The target is a ferredoxin from Leptolyngbya, possibly a single domain of it.

Target sequence: MTQSMSLEMQRGLQALTTCKKTCTTTLSYYLHSNTQDRDLSLMCLLRDCAEMCLMSTNLMIDGSEFMGRTFLICAEMCDRCAAACEIYSDDPQMMACAEACHACSQYCSSMGRLSSAYFRRPNFDTFEALVAS

Starting binder: SNVERLIELLARFQEASDRLEELAVQLFEAWGRGDHERARRVDRELQRVLARVYELSARIDEQMRVVAADMARRR

Structure prediction before any mutation:
């Protein structure tokens, strides 16, 4: 039986990765599709959301004590990004991005409230000794 | 163009991020098996890829500023 990663952490990695990927591809899509009157605020939100998802993934991998609080910030950023994408309600790519951001927000909100005690950090005793030497 | 450079950087970031995800899965799998030697090797590669992802991220942020300046001039 595998005890390596809880089902909820696996779902979290998937949700964060999907949101990061979708925000990145949506930014590229937006830049291709809009040659005039580009919305810098939308561009920055898509970029910031992707970066926050990346940070959240890294803290989850590290088992950081700050994972829970970071997830709550990530949820807020994902909600704001989703709202910005939803302004383009006639654009299926933008709405797909909003859906991915909402799903990520729901996961992050749930996990941020449950506590980091759910996560297990790998024991890399030799890793620390190697870095010190 | 400056926008084309940004799009290219976004593609490279996506590729590095895909690799990072693959390594994260491998790390969790090795971790769960108790295969600490493999987990350590995967973690070293993961840290190298992560450094590249952050390097690309910094380039994207800089290129975003270049594009923003172009947008201001064209308004």
């Amino acid at each position: 039986m595998t005890q390596s990663m809880s089902l909820e952490m696996q779902r979290g990695l998937q949700a964060l990765t999907t949101c990061k990927k979708t925000c990145t591809t949506t930014l590229s899509y937006y830049l291709h599709s809009n040659t005039q009157d580009r919305d810098l605020s939308l561009m920055c939100l898509l970029r910031d959301c992707a970066e926050m998802c990346l940070m959240s993934t890294n803290l989850m991998i590290d088992g950081s004590e700050f994972m829970g609080r970071t997830f709550l910030i990530c949820a807020e950023m994902c909600d704001r990004c989703a709202a910005a994408c939803e302004i383009y309600s006639d654009d299926p790519q933008m709405m797909a991005c909003a859906e991915a951001c909402h799903a990520c927000s729901q996961y992050c909100s749930s996990m941020g409230r449950l506590s980091s005690a759910y996560f297990r950090r790998p024991n890399f005793d030799t890793f620390e000794a190697l870095v010190a030497s | 163009s400056n926008v084309e450079r940004l799009i290219e950087l976004l593609a490279r970031f996506q590729e590095a991020s895909d690799r990072l995800e693959e390594l994260a899965v491998q790390l969790f799998e090795a971790w769960g098996r108790g295969d600490h030697e493999r987990a350590r090797r995967v973690d070293r590669e993961l840290q190298r890829v992560l450094a590249r992802v952050y390097e690309l991220s910094a380039r994207i942020d800089e290129q975003m500023r270049v594009v923003a300046a172009d947008m201001a001039r064209r308004r």

Nothing here is measured experimentally; the structures and binding effects are all computational predictions.

## Trial 1: positions 3 and 43

The binder changes V to E at position 3 and D to Y at position 43. V3, on its first helix, rests against target L31 and R38, while D43, on its second, has no steady partner. Predicted affinity is about unchanged, so the starting design remains the current lead. E3 trades the L31 contact for a salt bridge to target R38, and Y43 reaches target L130 and V131, with no evident net benefit.

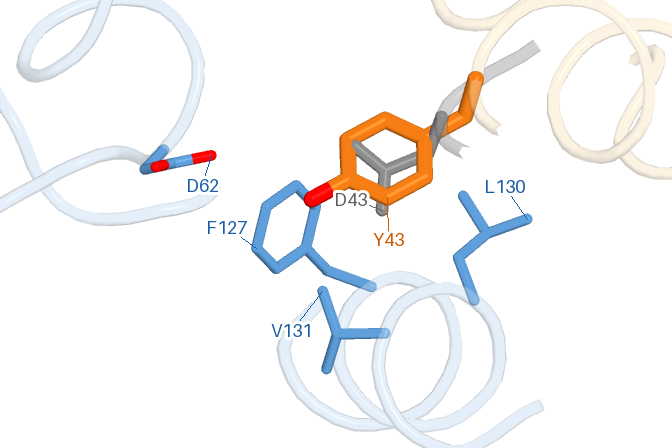
D to Y at position 43, with the old side chain gray, the new one orange and target D62, F127, L130 and V131 blue. Only one of the repeated predictions is pictured each time, with dashes for its possible hydrogen bonds; the text follows the consensus of the predictions, so the two can differ.

## Trial 2: positions 14 and 61

Next come Q to R at position 14 and D to N at position 61. Q14 touches target K21, and D61 forms a salt bridge with target R47 while sitting near target E51. The variant gives a predicted gain in affinity, and both mutations carry forward.

R14 lies across target K21, T24 and T25, hydrogen-bonding to S28 and the T24 backbone. N61 hydrogen-bonds to both target R47 and E51. A neutral amide plausibly suits this mixed-charge pair because it can donate and accept hydrogen bonds without repelling the glutamate, though either mutation could be responsible.

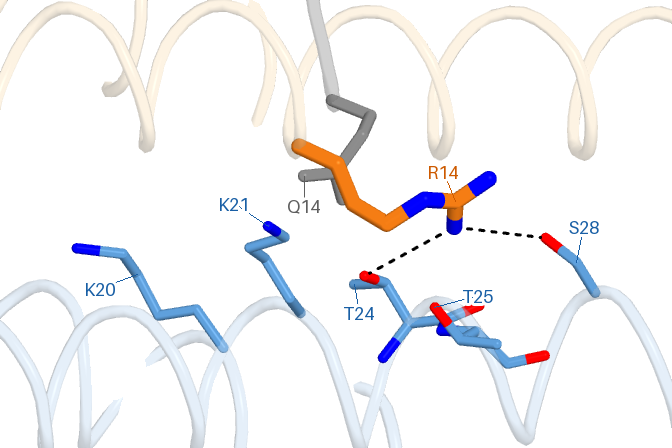
Q to R at position 14, with target K21, T24, T25 and S28.

## Trial 3: positions 14 and 21

R to K at position 14 accompanies E to A at position 21. R14 spans target K21 to S28, and E21 meets target L13 and T17. This pair is predicted to bind more loosely than the current lead and is dropped. K14 keeps target K21 and T25 but neither hydrogen bond, and A21 keeps only T17. Both losses may contribute.

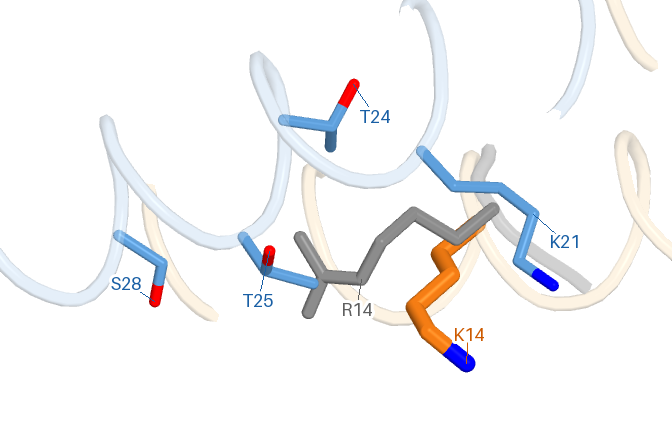
R to K at position 14, with target K21, T24, T25 and S28.

## Trial 4: positions 21 and 46

E to D at position 21 shortens the residue against target L13 and T17, and L to Q at position 46 replaces one against target I61. Computed binding is essentially unaltered, and the current lead stays. D21 gives up target L13 but forms a salt bridge with K20, while Q46 only grazes I61. The new charge pair may offset the lost packing.

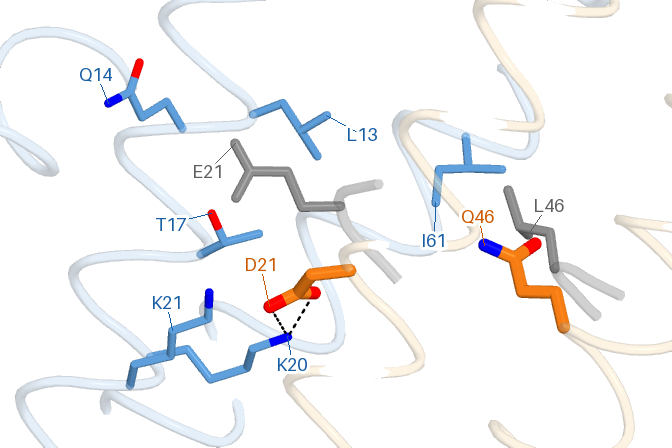
E to D at position 21 and L to Q at position 46, with target L13, T17, K20 and I61.

## Trial 5: positions 7 and 14

Here I to Y at position 7 joins R to F at position 14. I7 sits against target S28 and L31, just beyond the stretch R14 covers. Together they are a large predicted setback and are discarded. The binder cannot be placed reliably, so there are no new contacts to read. Two rings might crowd this face, but that is conjecture.

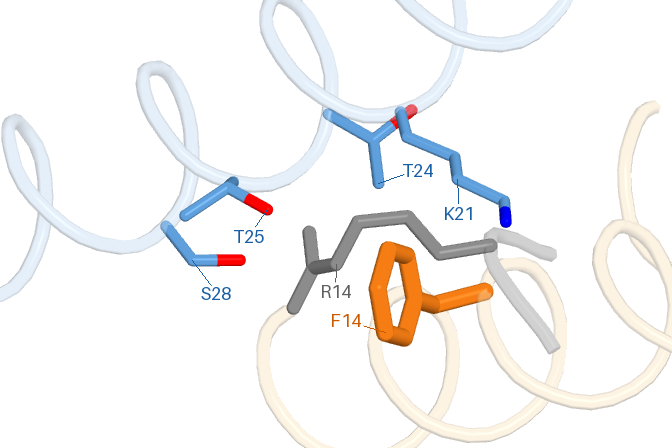
R to F at position 14, with target K21, T24, T25 and S28.

## Trial 6: positions 6 and 39

The mutations are L to Y at position 6, which touches target L31, and A to L at position 39, which has no lasting contact. Predicted affinity falls sharply, and neither is kept. Y6 reaches target L27 as well as L31, L39 meets target F127, and nearby binder residues pick up F127 and L130. These added contacts do not explain the loss.

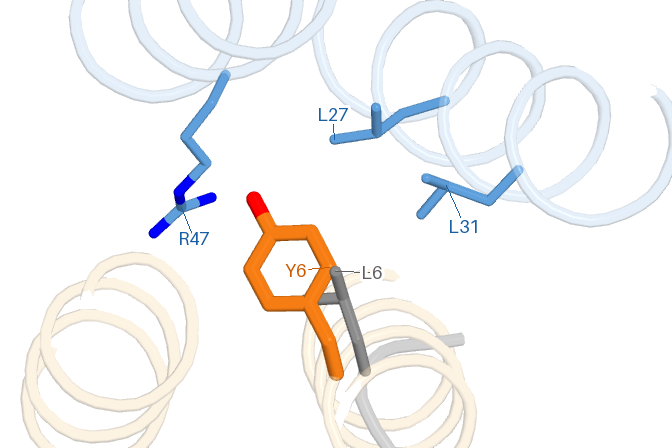
L to Y at position 6, with target L27, L31 and R47.

## Trial 7: positions 53 and 57

On the binder's second helix, V to F at position 53 comes with S to Y at position 57. V53 touches target L54, and S57 hydrogen-bonds to target E51. The variant shows a large predicted loss and is set aside. The rings still meet those partners, but binder positions 57 and 61 lose their hydrogen bonds to E51, and binder Y54 loses its packing against target L54 and N58. The extra bulk probably disturbs a close fit.

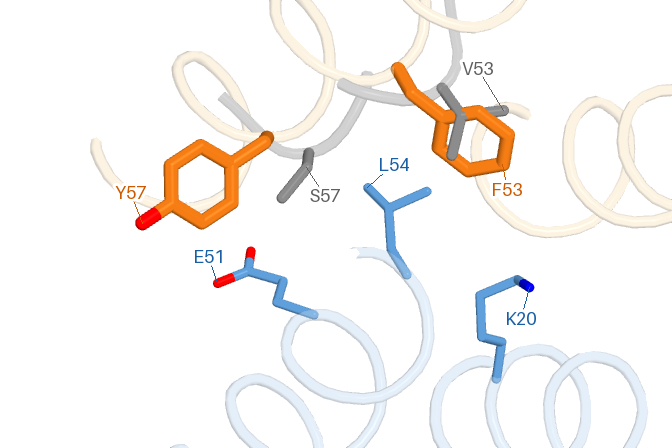
V to F at position 53 and S to Y at position 57, with target K20, E51 and L54.

## Trial 8: positions 43 and 64

D to Y at position 43 returns, now with M to K at position 64. In the current lead, D43 pairs with target R121 and touches F124, while M64 nestles among target M43, C44 and R47. The modelled binding is far looser, so the current lead stands. Y43 shifts to target L130 and V131, and K64 loses M43. Since Y43 is tolerated in trial 1, suspicion falls on a lysine placed beside the target's positive R47, although the backgrounds differ.

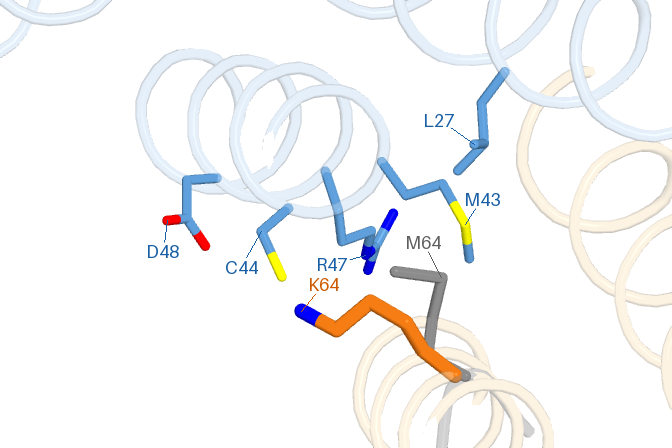
M to K at position 64, with target M43, C44 and R47.

## Trial 9: positions 7 and 13

I to L at position 7 is paired with F to L at position 13. I7 contacts target S28 and L31, and F13 bridges target K20, T24 and L54. Computed binding is much weaker, and the pair is dropped. L7 keeps its partners and adds target H32, whereas binder L13 retains only target T24 and its neighbour R14 loses contacts too. Losing the ring's reach looks the likelier cause.

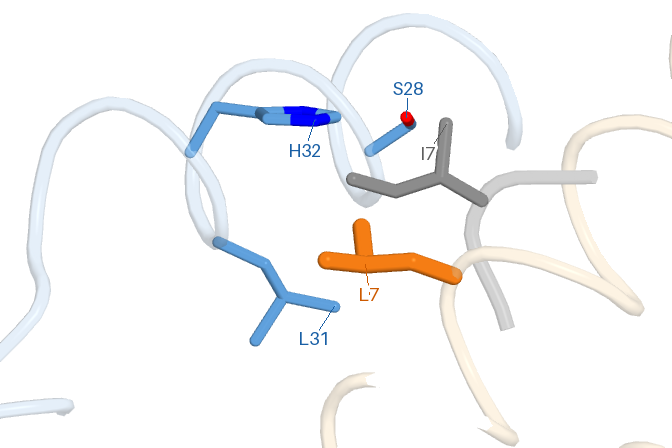
I to L at position 7, with target S28, L31 and H32.

## Trial 10: positions 14 and 31

R to N at position 14 shortens the residue spanning target K21 to S28, and W to Q at position 31 removes a ring from target P122. The change is predicted to be roughly neutral and is not adopted. N14 touches target K21 and T24 and hydrogen-bonds to T25 and the K21 backbone, while Q31 finds no regular partner. Neither the arginine nor the tryptophan appears indispensable.

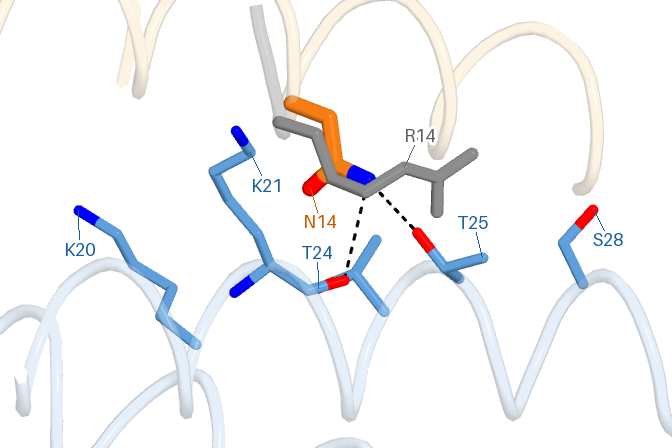
R to N at position 14, with target K21, T24, T25 and S28.

## Trial 11: positions 53 and 60

V to F at position 53 recurs, with I to K at position 60. V53 lies against target L54, and I60 brushes target R47. Predicted affinity is greatly reduced, leaving the current lead in place. No trustworthy arrangement of the complex emerges. Both variants carrying F53 fare badly, which hints at limited room there, but neither isolates it.

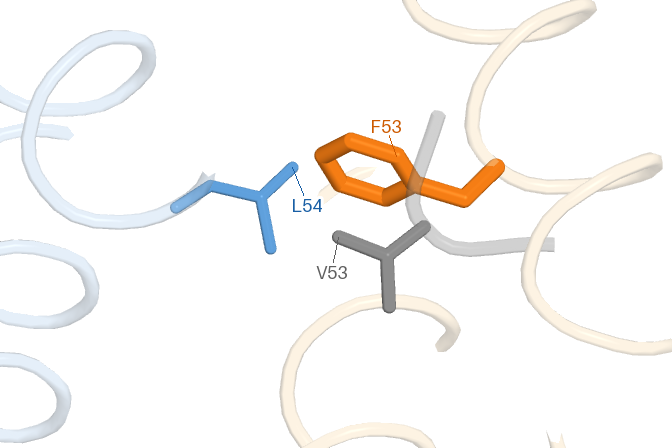
V to F at position 53, with target L54.

## Trial 12: positions 20 and 29

L to V at position 20 and E to K at position 29 alter two light contacts, the first with target K20, T57 and I61, the second with target Q10. The variant brings a predicted loss and is not kept. V20 falls out of steady contact, K29 remains marginal, and binder R14 loses its hold on target T24 and S28. Binder L20 may help seat the helix, though the link is indirect.

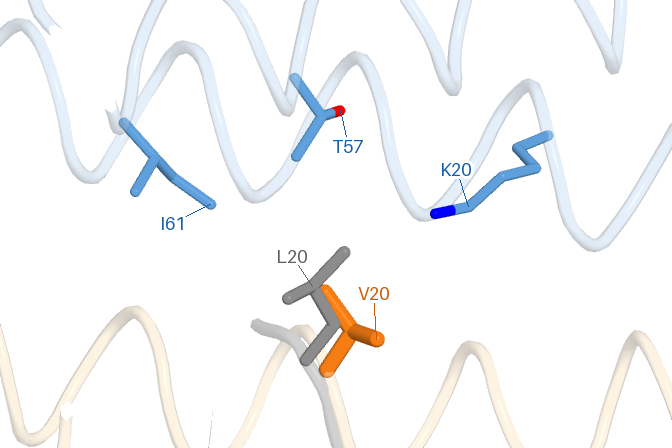
L to V at position 20, with target K20, T57 and I61.

## Trial 13: positions 10 and 14

L to Q at position 10 comes with R to L at position 14. L10 covers target T24, L27 and S28, while R14 lies along K21, T24 and T25 and hydrogen-bonds to S28 and the T24 backbone. This design is predicted to bind more tightly and becomes the current lead, with N61 retained.

Binder Q10 takes over the hydrogen bond to target S28 while still touching T24 and L27, and L14 preserves the arginine's packing. Binder S17 also gains a hydrogen bond to target K20, as does the F28 backbone to target S6. Swapping the polar and nonpolar roles may keep the useful contacts while removing a positive charge near target K21, but the credit belongs to the pair.

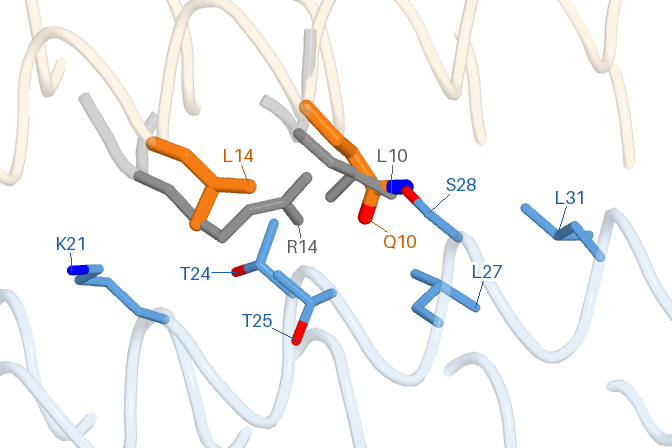
L to Q at position 10 and R to L at position 14, with target K21, T24, T25, L27 and S28.

## Trial 14: positions 24 and 54

Now A to M at position 24 joins Y to R at position 54. A24 fits against target L13 and I61, and Y54 leans on target L54 and N58, hydrogen-bonding to the latter. Computed binding is weaker, and neither mutation survives. M24 loses target I61, R54 only skims the tyrosine's partners, and binder F13 leaves target L54. Crowding at 24 and loss of the ring at 54 are both plausible causes.

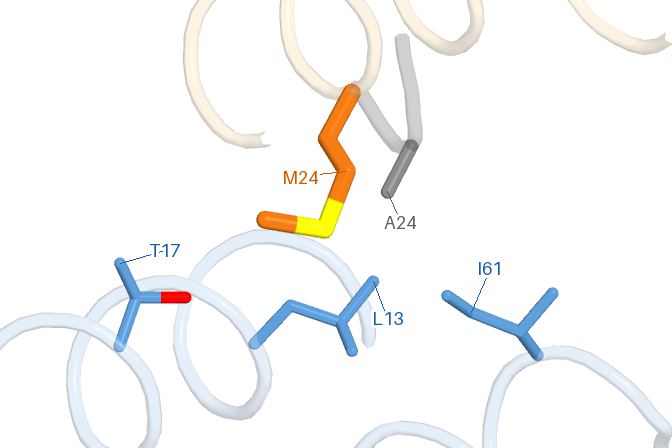
A to M at position 24, with target L13, T17 and I61.

## Trial 15: positions 3 and 25

V to E at position 3 reappears with V to L at position 25. Both valines make only glancing contact, V3 with target L31 and R38, V25 with target Q10 and L13. The pair is about neutral for predicted binding, so the current lead stays. E3 again forms a salt bridge with target R38, and L25 settles onto the valine's partners. These peripheral contacts seem to count for little.

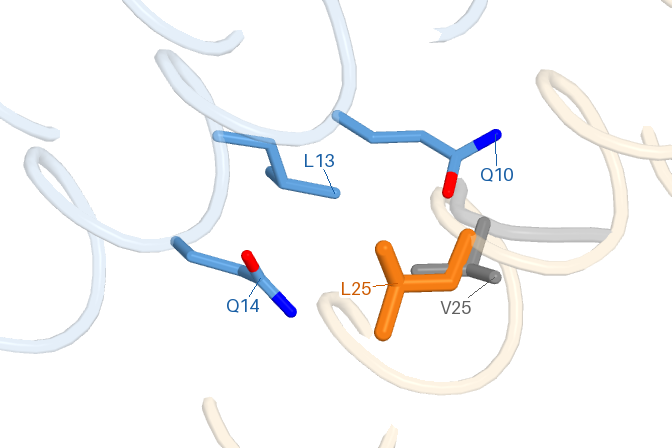
V to L at position 25, with target Q10, L13 and Q14.

## Trial 16: positions 10 and 74

Q to H at position 10 replaces the residue on target T24, L27 and S28, and R to E at position 74 reverses a charge with no steady partner. Predicted affinity hardly moves, and neither is carried forward. H10 reproduces the glutamine's packing and its hydrogen bond to target S28, while E74 stays unengaged. Histidine apparently fills the same role.

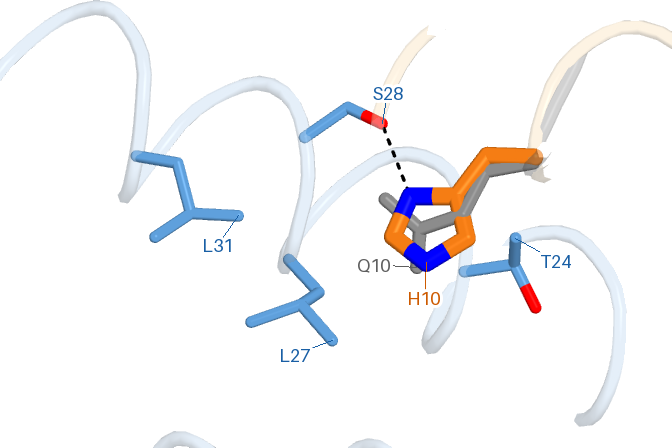
Q to H at position 10, with target T24, L27, S28 and L31.

## Trial 17: positions 21 and 54

The mutations are E to I at position 21, against target L13 and T17, and Y to I at position 54, against target L54 and N58. The variant suffers a large predicted loss and is discarded. I21 keeps both partners, but I54 disengages, losing the hydrogen bond to target N58, and binder A24 and F28 also shed contacts. Together with trial 14, this suggests the tyrosine is an anchor.

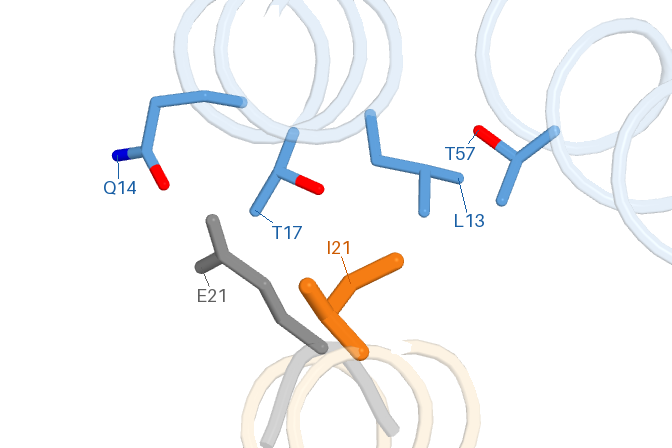
E to I at position 21, with target L13, Q14, T17 and T57.

## Trial 18: positions 64 and 68

M to F at position 64 accompanies A to E at position 68. M64 contacts target M43, C44 and R47, and A68 touches target L40. Expected binding is about level with the current lead, which is retained. F64 keeps the methionine's partners and adds target L27 and L40, while E68 still meets L40. This patch seems to accept a larger hydrophobic group without obvious reward.

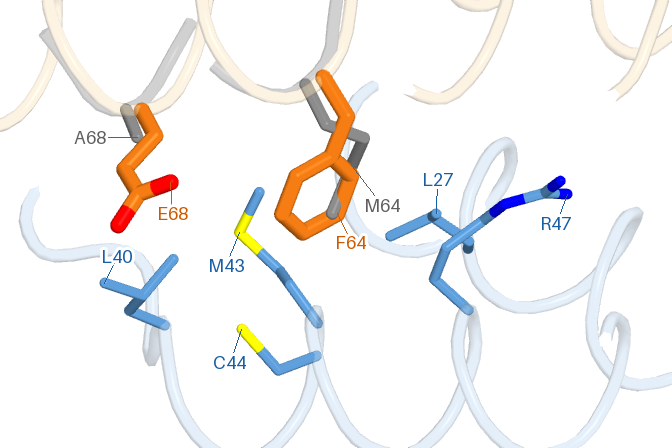
M to F at position 64 and A to E at position 68, with target L27, L40, M43, C44 and R47.

## Trial 19: positions 13 and 18

F to M at position 13 is combined with D to S at position 18. F13 spans target K20, T24 and L54, and D18 forms a salt bridge with target K21. Computed binding is far weaker, and both are rejected. M13 merely brushes target K20, S18 replaces the salt bridge with a hydrogen bond, and binder Q10 loses target L27 and its bond to S28. As in trial 9, the missing ring is a likely cause, though the lost charge may matter too.

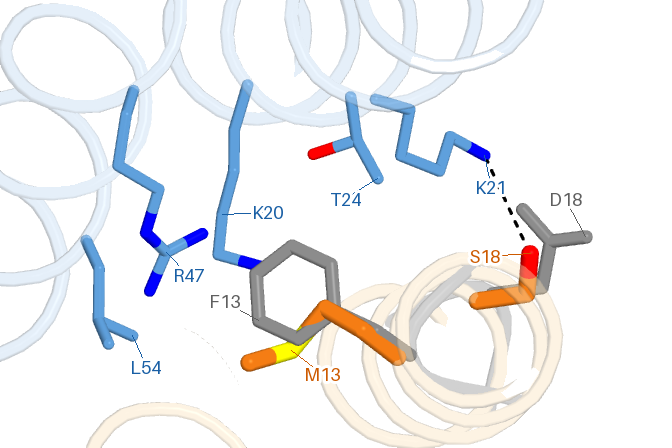
F to M at position 13 and D to S at position 18, with target K20, K21, T24 and L54.

## What this target wants

The best design comes from trial 13 and is predicted to bind far better than the start. It carries L to Q at position 10, Q to L at position 14 and D to N at position 61.

Final binder: SNVERLIELQARFLEASDRLEELAVQLFEAWGRGDHERARRVDRELQRVLARVYELSARINEQMRVVAADMARRR

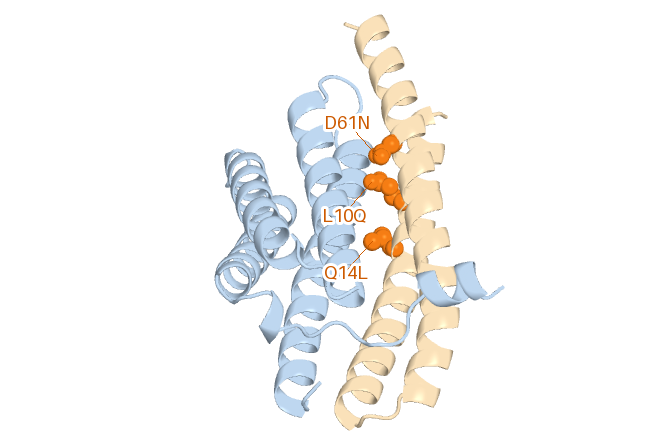
The final complex, with the target pale blue, the binder pale orange and side chains that differ from the start as orange spheres.

Because the mutations come in pairs, preferences at single positions are inferences. The predictions favor two aromatic anchors on the binder, F13 across target K20, T24 and L54, and Y54 against target L54 and N58. Every variant replacing either does worse. Around them, the best design places binder A24 and F28 against target L13 and I61, and a hydrophobic residue at 64 against target M43, C44 and R47, where methionine and phenylalanine both serve.

At polar sites, the predictions favor neutral hydrogen-bonding groups. Glutamine or histidine at binder position 10 reaches target S28, with leucine alongside at 14, and binder S57 and N61 engage the target's R47 and E51.

They disfavor variants with bulky rings at binder positions 53 and 57, at 7 and 14 together, or at 6 alongside leucine at 39. Lysine near target R47 and a shorter side chain at binder position 20 also appear only in poorer designs. Extra contacts at the rim bring no clear predicted gain, so preserving the close central fit appears to matter more than enlarging the interface.